The starting design is a 119-residue nanobody directed at the FecR C-terminal domain-containing protein from Bacteroidota. All structures and effects on binding described here are computed, and none has been tested experimentally.

Target sequence: MPEPMALPTGQPQTLVFDHTPVVAVFKKLEAAYGIVINYDVDLLTGCELTAEFGSESLFEKLDLICRATESHYEVIDAQIVIYSKGCR

Starting nanobody: QVQLQESGGGLVQAGGSLRLSCAASGTTLSDVYNGWYRQAPGKQREWVAGIISPRTKIYADFVKGRFTISRDNAKNTVFLQMNSLKPEDTAVYYCNRAESVSEAEDGPWGKGTQVTVSS

Structure prediction before any mutation:
Amino acid sequence: MPEPMALPTGQPQTLVFDHTPVVAVFKKLEAAYGIVINYDVDLLTGCELTAEFGSESLFEKLDLICRATESHYEVIDAQIVIYSKGCR
Amino acid sequence: QVQLQESGGGLVQAGGSLRLSCAASGTTLSDVYNGWYRQAPGKQREWVAGIISPRTKIYADFVKGRFTISRDNAKNTVFLQMNSLKPEDTAVYYCNRAESVSEAEDGPWGKGTQVTVSS
Repeated sequence: MPEPMALPTGQPQTLVFDHTPVVAVFKKLEAAYGIVINYDVDLLTGCELTAEFGSESLFEKLDLICRATESHYEVIDAQIVIYSKGCR
Repeated sequence: QVQLQESGGGLVQAGGSLRLSCAASGTTLSDVYNGWYRQAPGKQREWVAGIISPRTKIYADFVKGRFTISRDNAKNTVFLQMNSLKPEDTAVYYCNRAESVSEAEDGPWGKGTQVTVSS
């Protein structure tokens, strides 16, 4: 049986991140939800996350990520845009 | 009326551990956002960790694996296990409850529990 594929809806998945670059976290979310997330890669390169994410909505996950990285997001033209001053 | 009561603070030497508790009355803590925050004298309140469910938790970068947030629904209580404490962890620690993460700093706030880490 092939490995399970991430779907935009339908199957709850637990995502575990341990000192994981936030850019990689965002790429995981883009794949899981079929969405586009825009951000300044250079500002976020030093940001890492330690988190577990269960079946909560995408927006609850984004709220948590933004709290942890002192960022915020907006939905513009059906895309997520992340605003950050970077991590130190 | 919703009330949150923090406890478990105290004086501890650097490298020590404390377990903070946040008990709720007038509401339940299950299935909603709970956060731990801290505030040192003269500084802004600083977010420490958050939990929505047993599988959904997130930590501030300065935690560096030293703290663990958890929730016991039967006791209607959220915990913060703090290990490897440093003098810079000295602060009043507050817990919070909110229906959503975006409302997490609206209150209500408890009186907090003092954590003092001596060198």

Residues are numbered sequentially along each chain, without an antibody scheme. The nanobody's CDR2 runs alongside a target strand and the loop after it, making backbone hydrogen bonds to T50, E52, F53 and G54. Beside this strand, the target's helical residues D63, L64, R67 and A68 meet side chains from all three CDRs and the framework's W47. This design is the first template, the sequence on which variants are built.

The first variant is K57P/A104L. In CDR2, K57 pairs its backbone with target E52, while A104 in CDR3 only grazes target R67. The pair is predicted to destabilize the complex severely, and no reliable pose emerges. Proline lacks a backbone NH and fits poorly into paired strands, a plausible cause, though the leucine may also contribute.

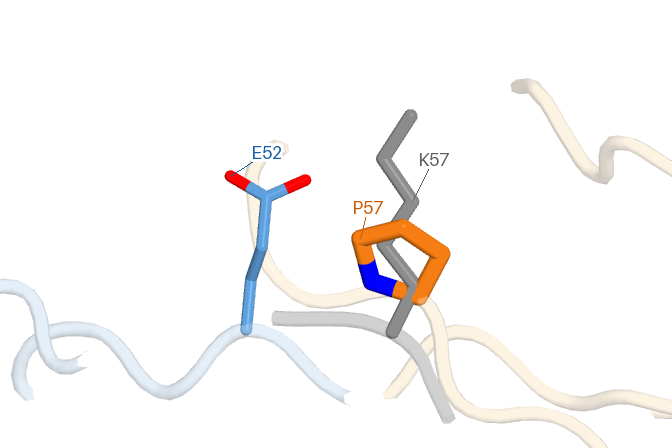
K57P near target E52, overlaid on the template's pose, with the old side chain gray, the new one orange and target residues blue. Throughout, dashed lines are the polar contacts of just the one model drawn; the text follows the consensus of the predictions, so the two can differ.

R55T/Y59F alters both ends of that CDR2 stretch. R55 makes backbone hydrogen bonds with target F53 and G54, and Y59 both pairs with and rests against target T50. This is a better predicted binder and becomes the template. T55 keeps only the G54 bond, while F59 keeps both contacts with T50. The tyrosine hydroxyl seems dispensable, but the contacts do not explain the gain.

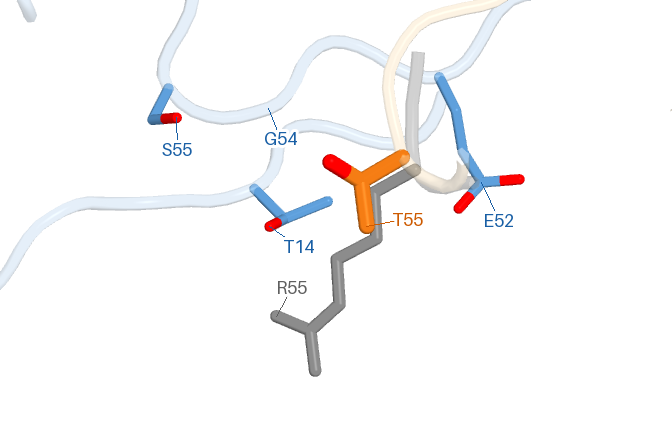
R55T with target T14, E52, G54 and S55.

Y33N/E105Q replaces the CDR1 tyrosine lying against target L64 and the CDR3 glutamate that forms a salt bridge with target R67. The result is a far poorer predicted binder, without a dependable pose. Asparagine offers leucine little nonpolar surface and glutamine has no charge to offer arginine, so either could be responsible.

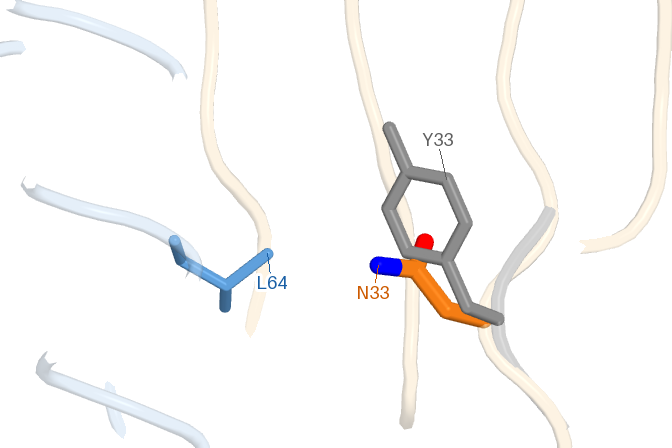
Y33N near target L64, overlaid on the template's pose.

In I52H/V101M, the outgoing I52 sits against target E56 and L64, and V101 touches target D63 and L64 while its backbone bonds to R67. The substitutions are predicted to destabilize the complex strongly. M101 retains the valine's contacts and reaches target E60, but H52 only brushes the surface. The binder also loses its S53 bond to E56 and its T55 bond to G54, suggesting that CDR2 no longer seats properly.

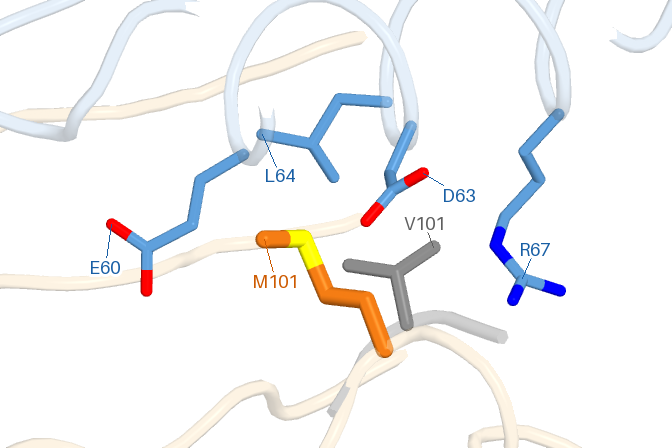
V101M with target E60, D63, L64 and R67.

T56Q/I58P changes the middle of CDR2. T56 hydrogen-bonds to the target's E56 and G54 backbone, and I58 nestles among target A51, F53, L64, I65 and A68. The variant is a poorer predicted binder. It adopts a different pose, with Q56 bonding to target N38 and I82 and P58 against target N38 and V81. Losing a polar anchor and a hydrophobic one together probably makes the original site less attractive.

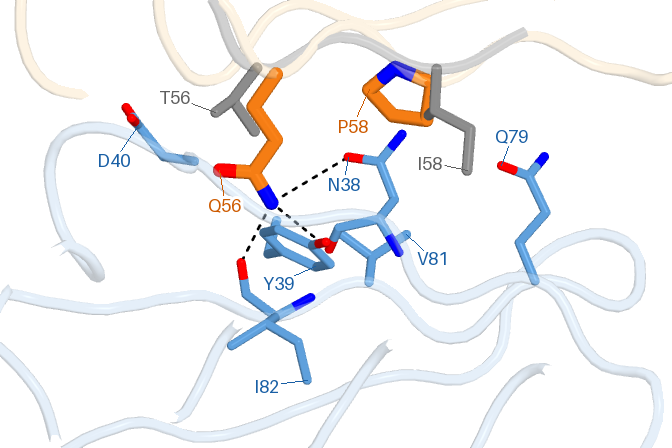
T56Q/I58P with target N38, Y39, D40, V81 and I82, the template overlaid on the variant's pose.

T56V/I58Y revisits the same hydrogen-bonding threonine and enclosed isoleucine. Here the predicted destabilization is large, and no credible pose is found. Valine mimics threonine's shape without its hydroxyl, and tyrosine may be too bulky for the space between strand and helix.

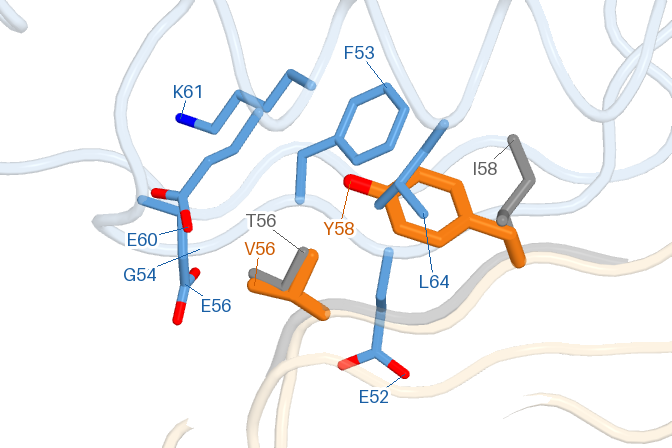
T56V/I58Y near target F53, G54, E56 and L64, overlaid on the template's pose.

S100R/A104S moves to CDR3, where S100 has no lasting target contact and A104 just reaches target R67. The pair is predicted to stabilize the complex and is carried forward. S104 now hydrogen-bonds to R67, which may account for the gain. R100 finds no steady partner in this model, although its charge could suit the nearby acidic surface.

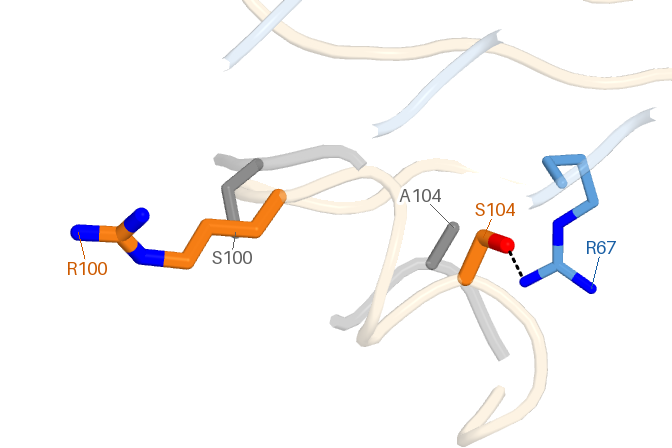
S100R/A104S with target R67.

Y33R/F59I swaps two aromatic residues, Y33 against target L64 and F59 against target T50. It is a much poorer predicted binder. R33 forms a salt bridge with target D63, but leaves L64 and comes close to the like-charged R67. I59 keeps its backbone bond without the side-chain packing. The binder's V101 and S104 also lose their bonds to R67, so the new salt bridge seems to come at too high a price.

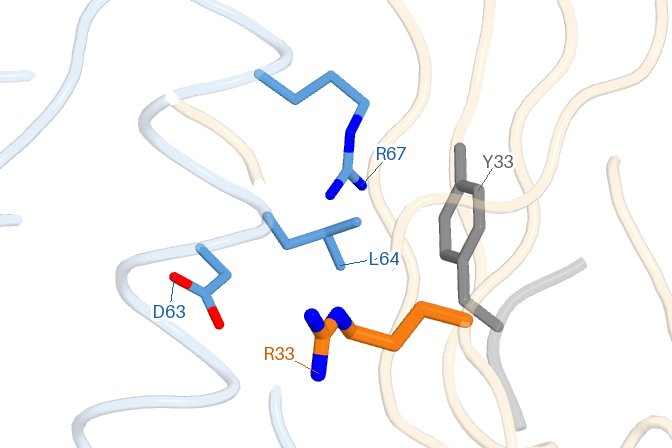
Y33R with target D63, L64 and R67.

Y33L/E105F puts hydrophobic side chains in place of the tyrosine on target L64 and the glutamate paired with target R67. Again, the complex is predicted to be greatly destabilized. L33 still touches L64, but F105 makes no steady contact, and the V101 and S104 bonds to R67 disappear. Loss of the salt bridge is a likely cause, though leucine may also be an inadequate substitute for the ring.

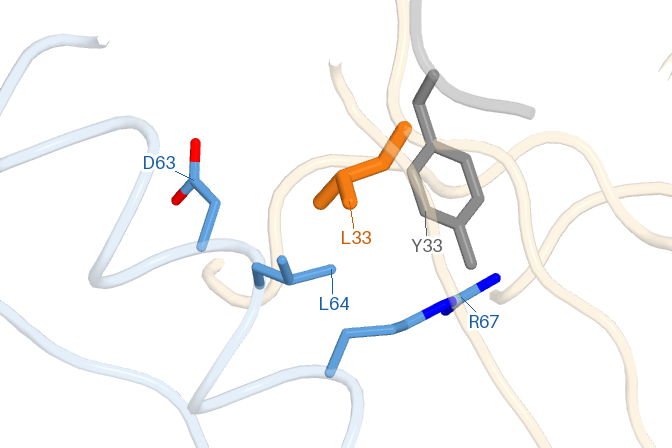
Y33L with target D63, L64 and R67.

S53G/T56F replaces both CDR2 residues that hydrogen-bond to target E56. This gives a far poorer predicted binder whose placement is uncertain. Neither new side chain can donate a hydrogen bond, which would leave the target's carboxylate without these partners, and phenylalanine may crowd the loop.

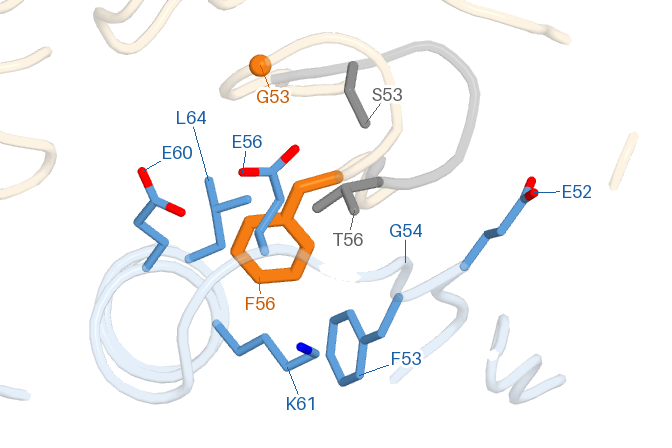
S53G/T56F with target F53, G54, E56 and L64.

I58M/V101I exchanges hydrophobic residues for similar ones. In the current template, I58 contacts target A51, L64 and A68, and V101 contacts target D63, L64 and R67. The variant is predicted to destabilize the complex. M58 adds target L49, F53 and I65 but gives up A68, while I101 keeps the backbone bond to R67 without packing against it. Fit apparently matters more here than reaching additional residues.

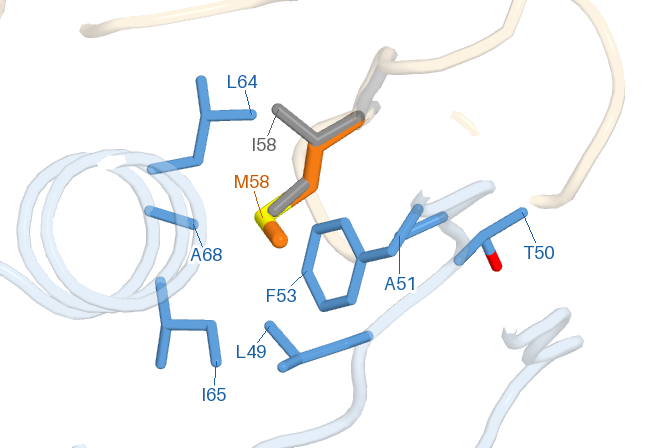
I58M with target L49, A51, F53, L64, I65 and A68.

S53M/I58N changes the serine bonded to target E56 and the isoleucine lodged by target A51, L64 and A68. It is a much poorer predicted binder, and the model cannot place it reliably. Both substitutions look mismatched, setting a nonpolar side chain beside a carboxylate and a polar amide in a hydrophobic patch.

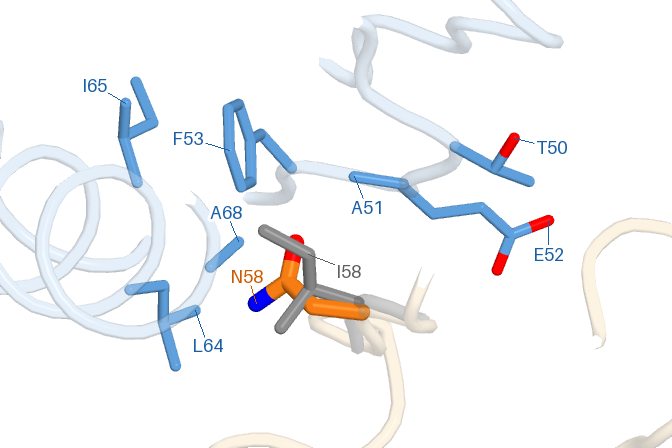
I58N near target A51, F53, L64 and A68, overlaid on the template's pose.

T55R/S102F restores the original arginine at a position whose backbone bonds to target G54, and enlarges a CDR3 serine that hardly touches target R67. The combination is predicted to stabilize the complex and becomes the template. R55 keeps the backbone bond, F102 lies against target C66 and R67, and the binder's R100 now forms a salt bridge with target D63. These contacts may outweigh the loss of the V101 and S104 bonds to R67, though neither substitution is tested alone.

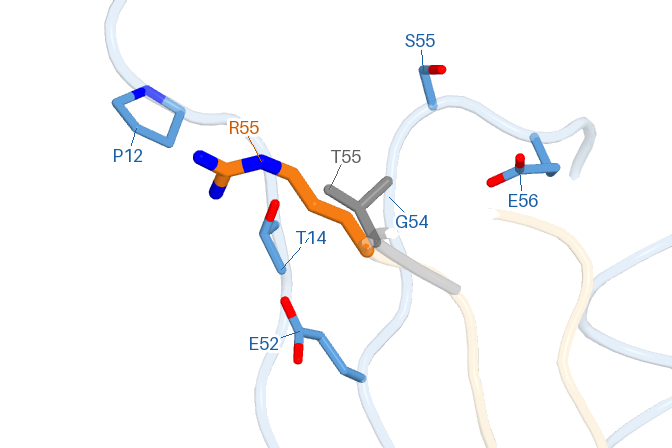
T55R with target P12, T14, E52, G54, S55 and E56.

S53K/R100K places lysines where S53 bonds to target E56 and R100 pairs with target D63. The outcome is a far poorer predicted binder. K53 reaches target E60 for a salt bridge, but the hydrogen bond to E56 is gone, as are the I52 contact with E56 and the R55 bond to G54. K100 does not hold D63. Complementary charge alone seems unable to replace the original geometry.

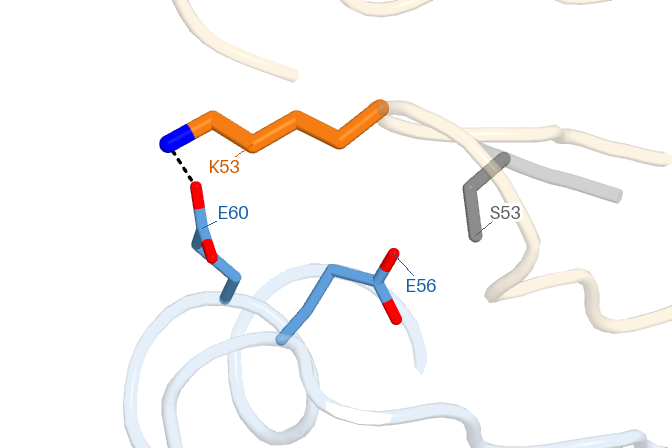
S53K with target E56 and E60.

In I52F/P54D, the isoleucine being replaced rests on target E56 and L64, and the proline skims target E52. The pair is predicted to destabilize the complex substantially. F52 contacts E56 and E60 but no longer L64, while D54 remains at the fringe of E52. Lost hydrophobic packing, a less rigid loop and added negative charge near target glutamates could each play a part.

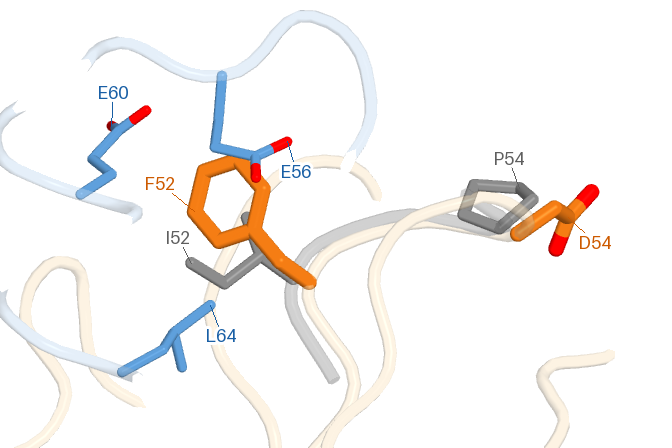
I52F/P54D with target E56, E60 and L64.

R55L/V101A alters the residue paired with target G54 and shortens the valine that touches target D63, L64 and R67. This is a poorer predicted binder. L55 preserves the backbone bond, but A101 reaches only D63, and the neighboring F102 loses contact with R67. Thinner packing against the helix is the likelier explanation.

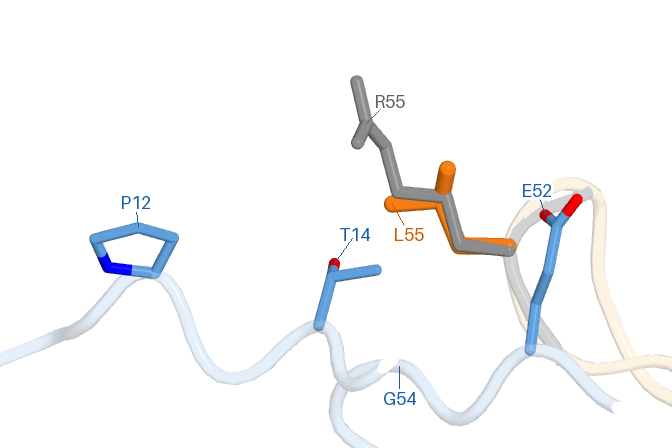
R55L with target P12, T14, E52 and G54.

S53A/R100I removes the hydroxyl bonded to target E56 and the charge paired with target D63. A large destabilization of the complex is predicted. Neither new residue keeps a steady contact, and the binder's I52 slips off E56. Both polar interactions may matter, although earlier templates held their pose without the D63 salt bridge.

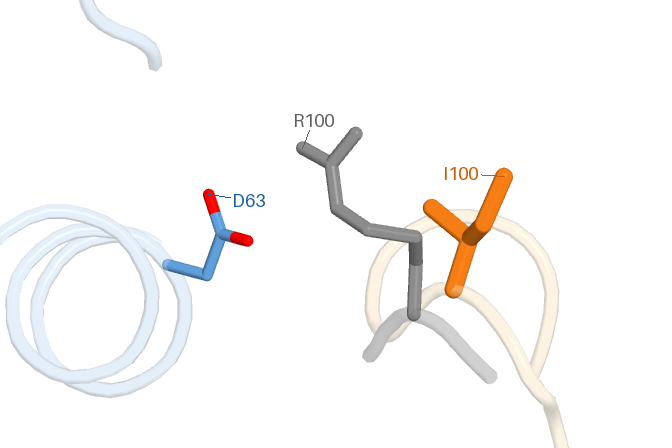
R100I with target D63.

The best design is therefore the template established by T55R/S102F. With position 55 back to arginine, it differs from the start by Y59F/S100R/S102F/A104S. It is a far better predicted binder than the starting nanobody, with a confidently modeled interface.

Final nanobody: QVQLQESGGGLVQAGGSLRLSCAASGTTLSDVYNGWYRQAPGKQREWVAGIISPRTKIFADFVKGRFTISRDNAKNTVFLQMNSLKPEDTAVYYCNRAERVFESEDGPWGKGTQVTVSS

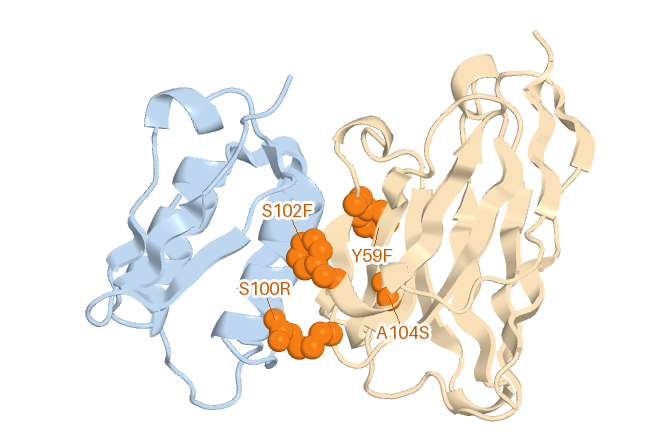
The final complex, with the target pale blue, the binder pale orange and side chains that differ from the start as orange spheres.

For this target, the predictions favor a CDR2 whose backbone pairs with target G54, E52 and T50 through binder positions 55, 57 and 59, with small hydroxyl side chains at 53 and 56 facing target E56. Arginine or threonine serves at 55, and an aromatic ring at 59. Around target L64, they favor the binder's Y33 and the compact, branched I52, I58 and V101, with W47 against target R67 and A68. CDR3 does best with an acid at 105 for target R67, arginine at 100 for target D63 and an aromatic at 102 against target C66 and R67.

Because substitutions come in pairs, these individual preferences remain inferences. The predictions argue against proline in the paired strand, stripping the hydroxyls that face target E56, resizing the hydrophobic residues around target L64, and trading established contacts for a new salt bridge.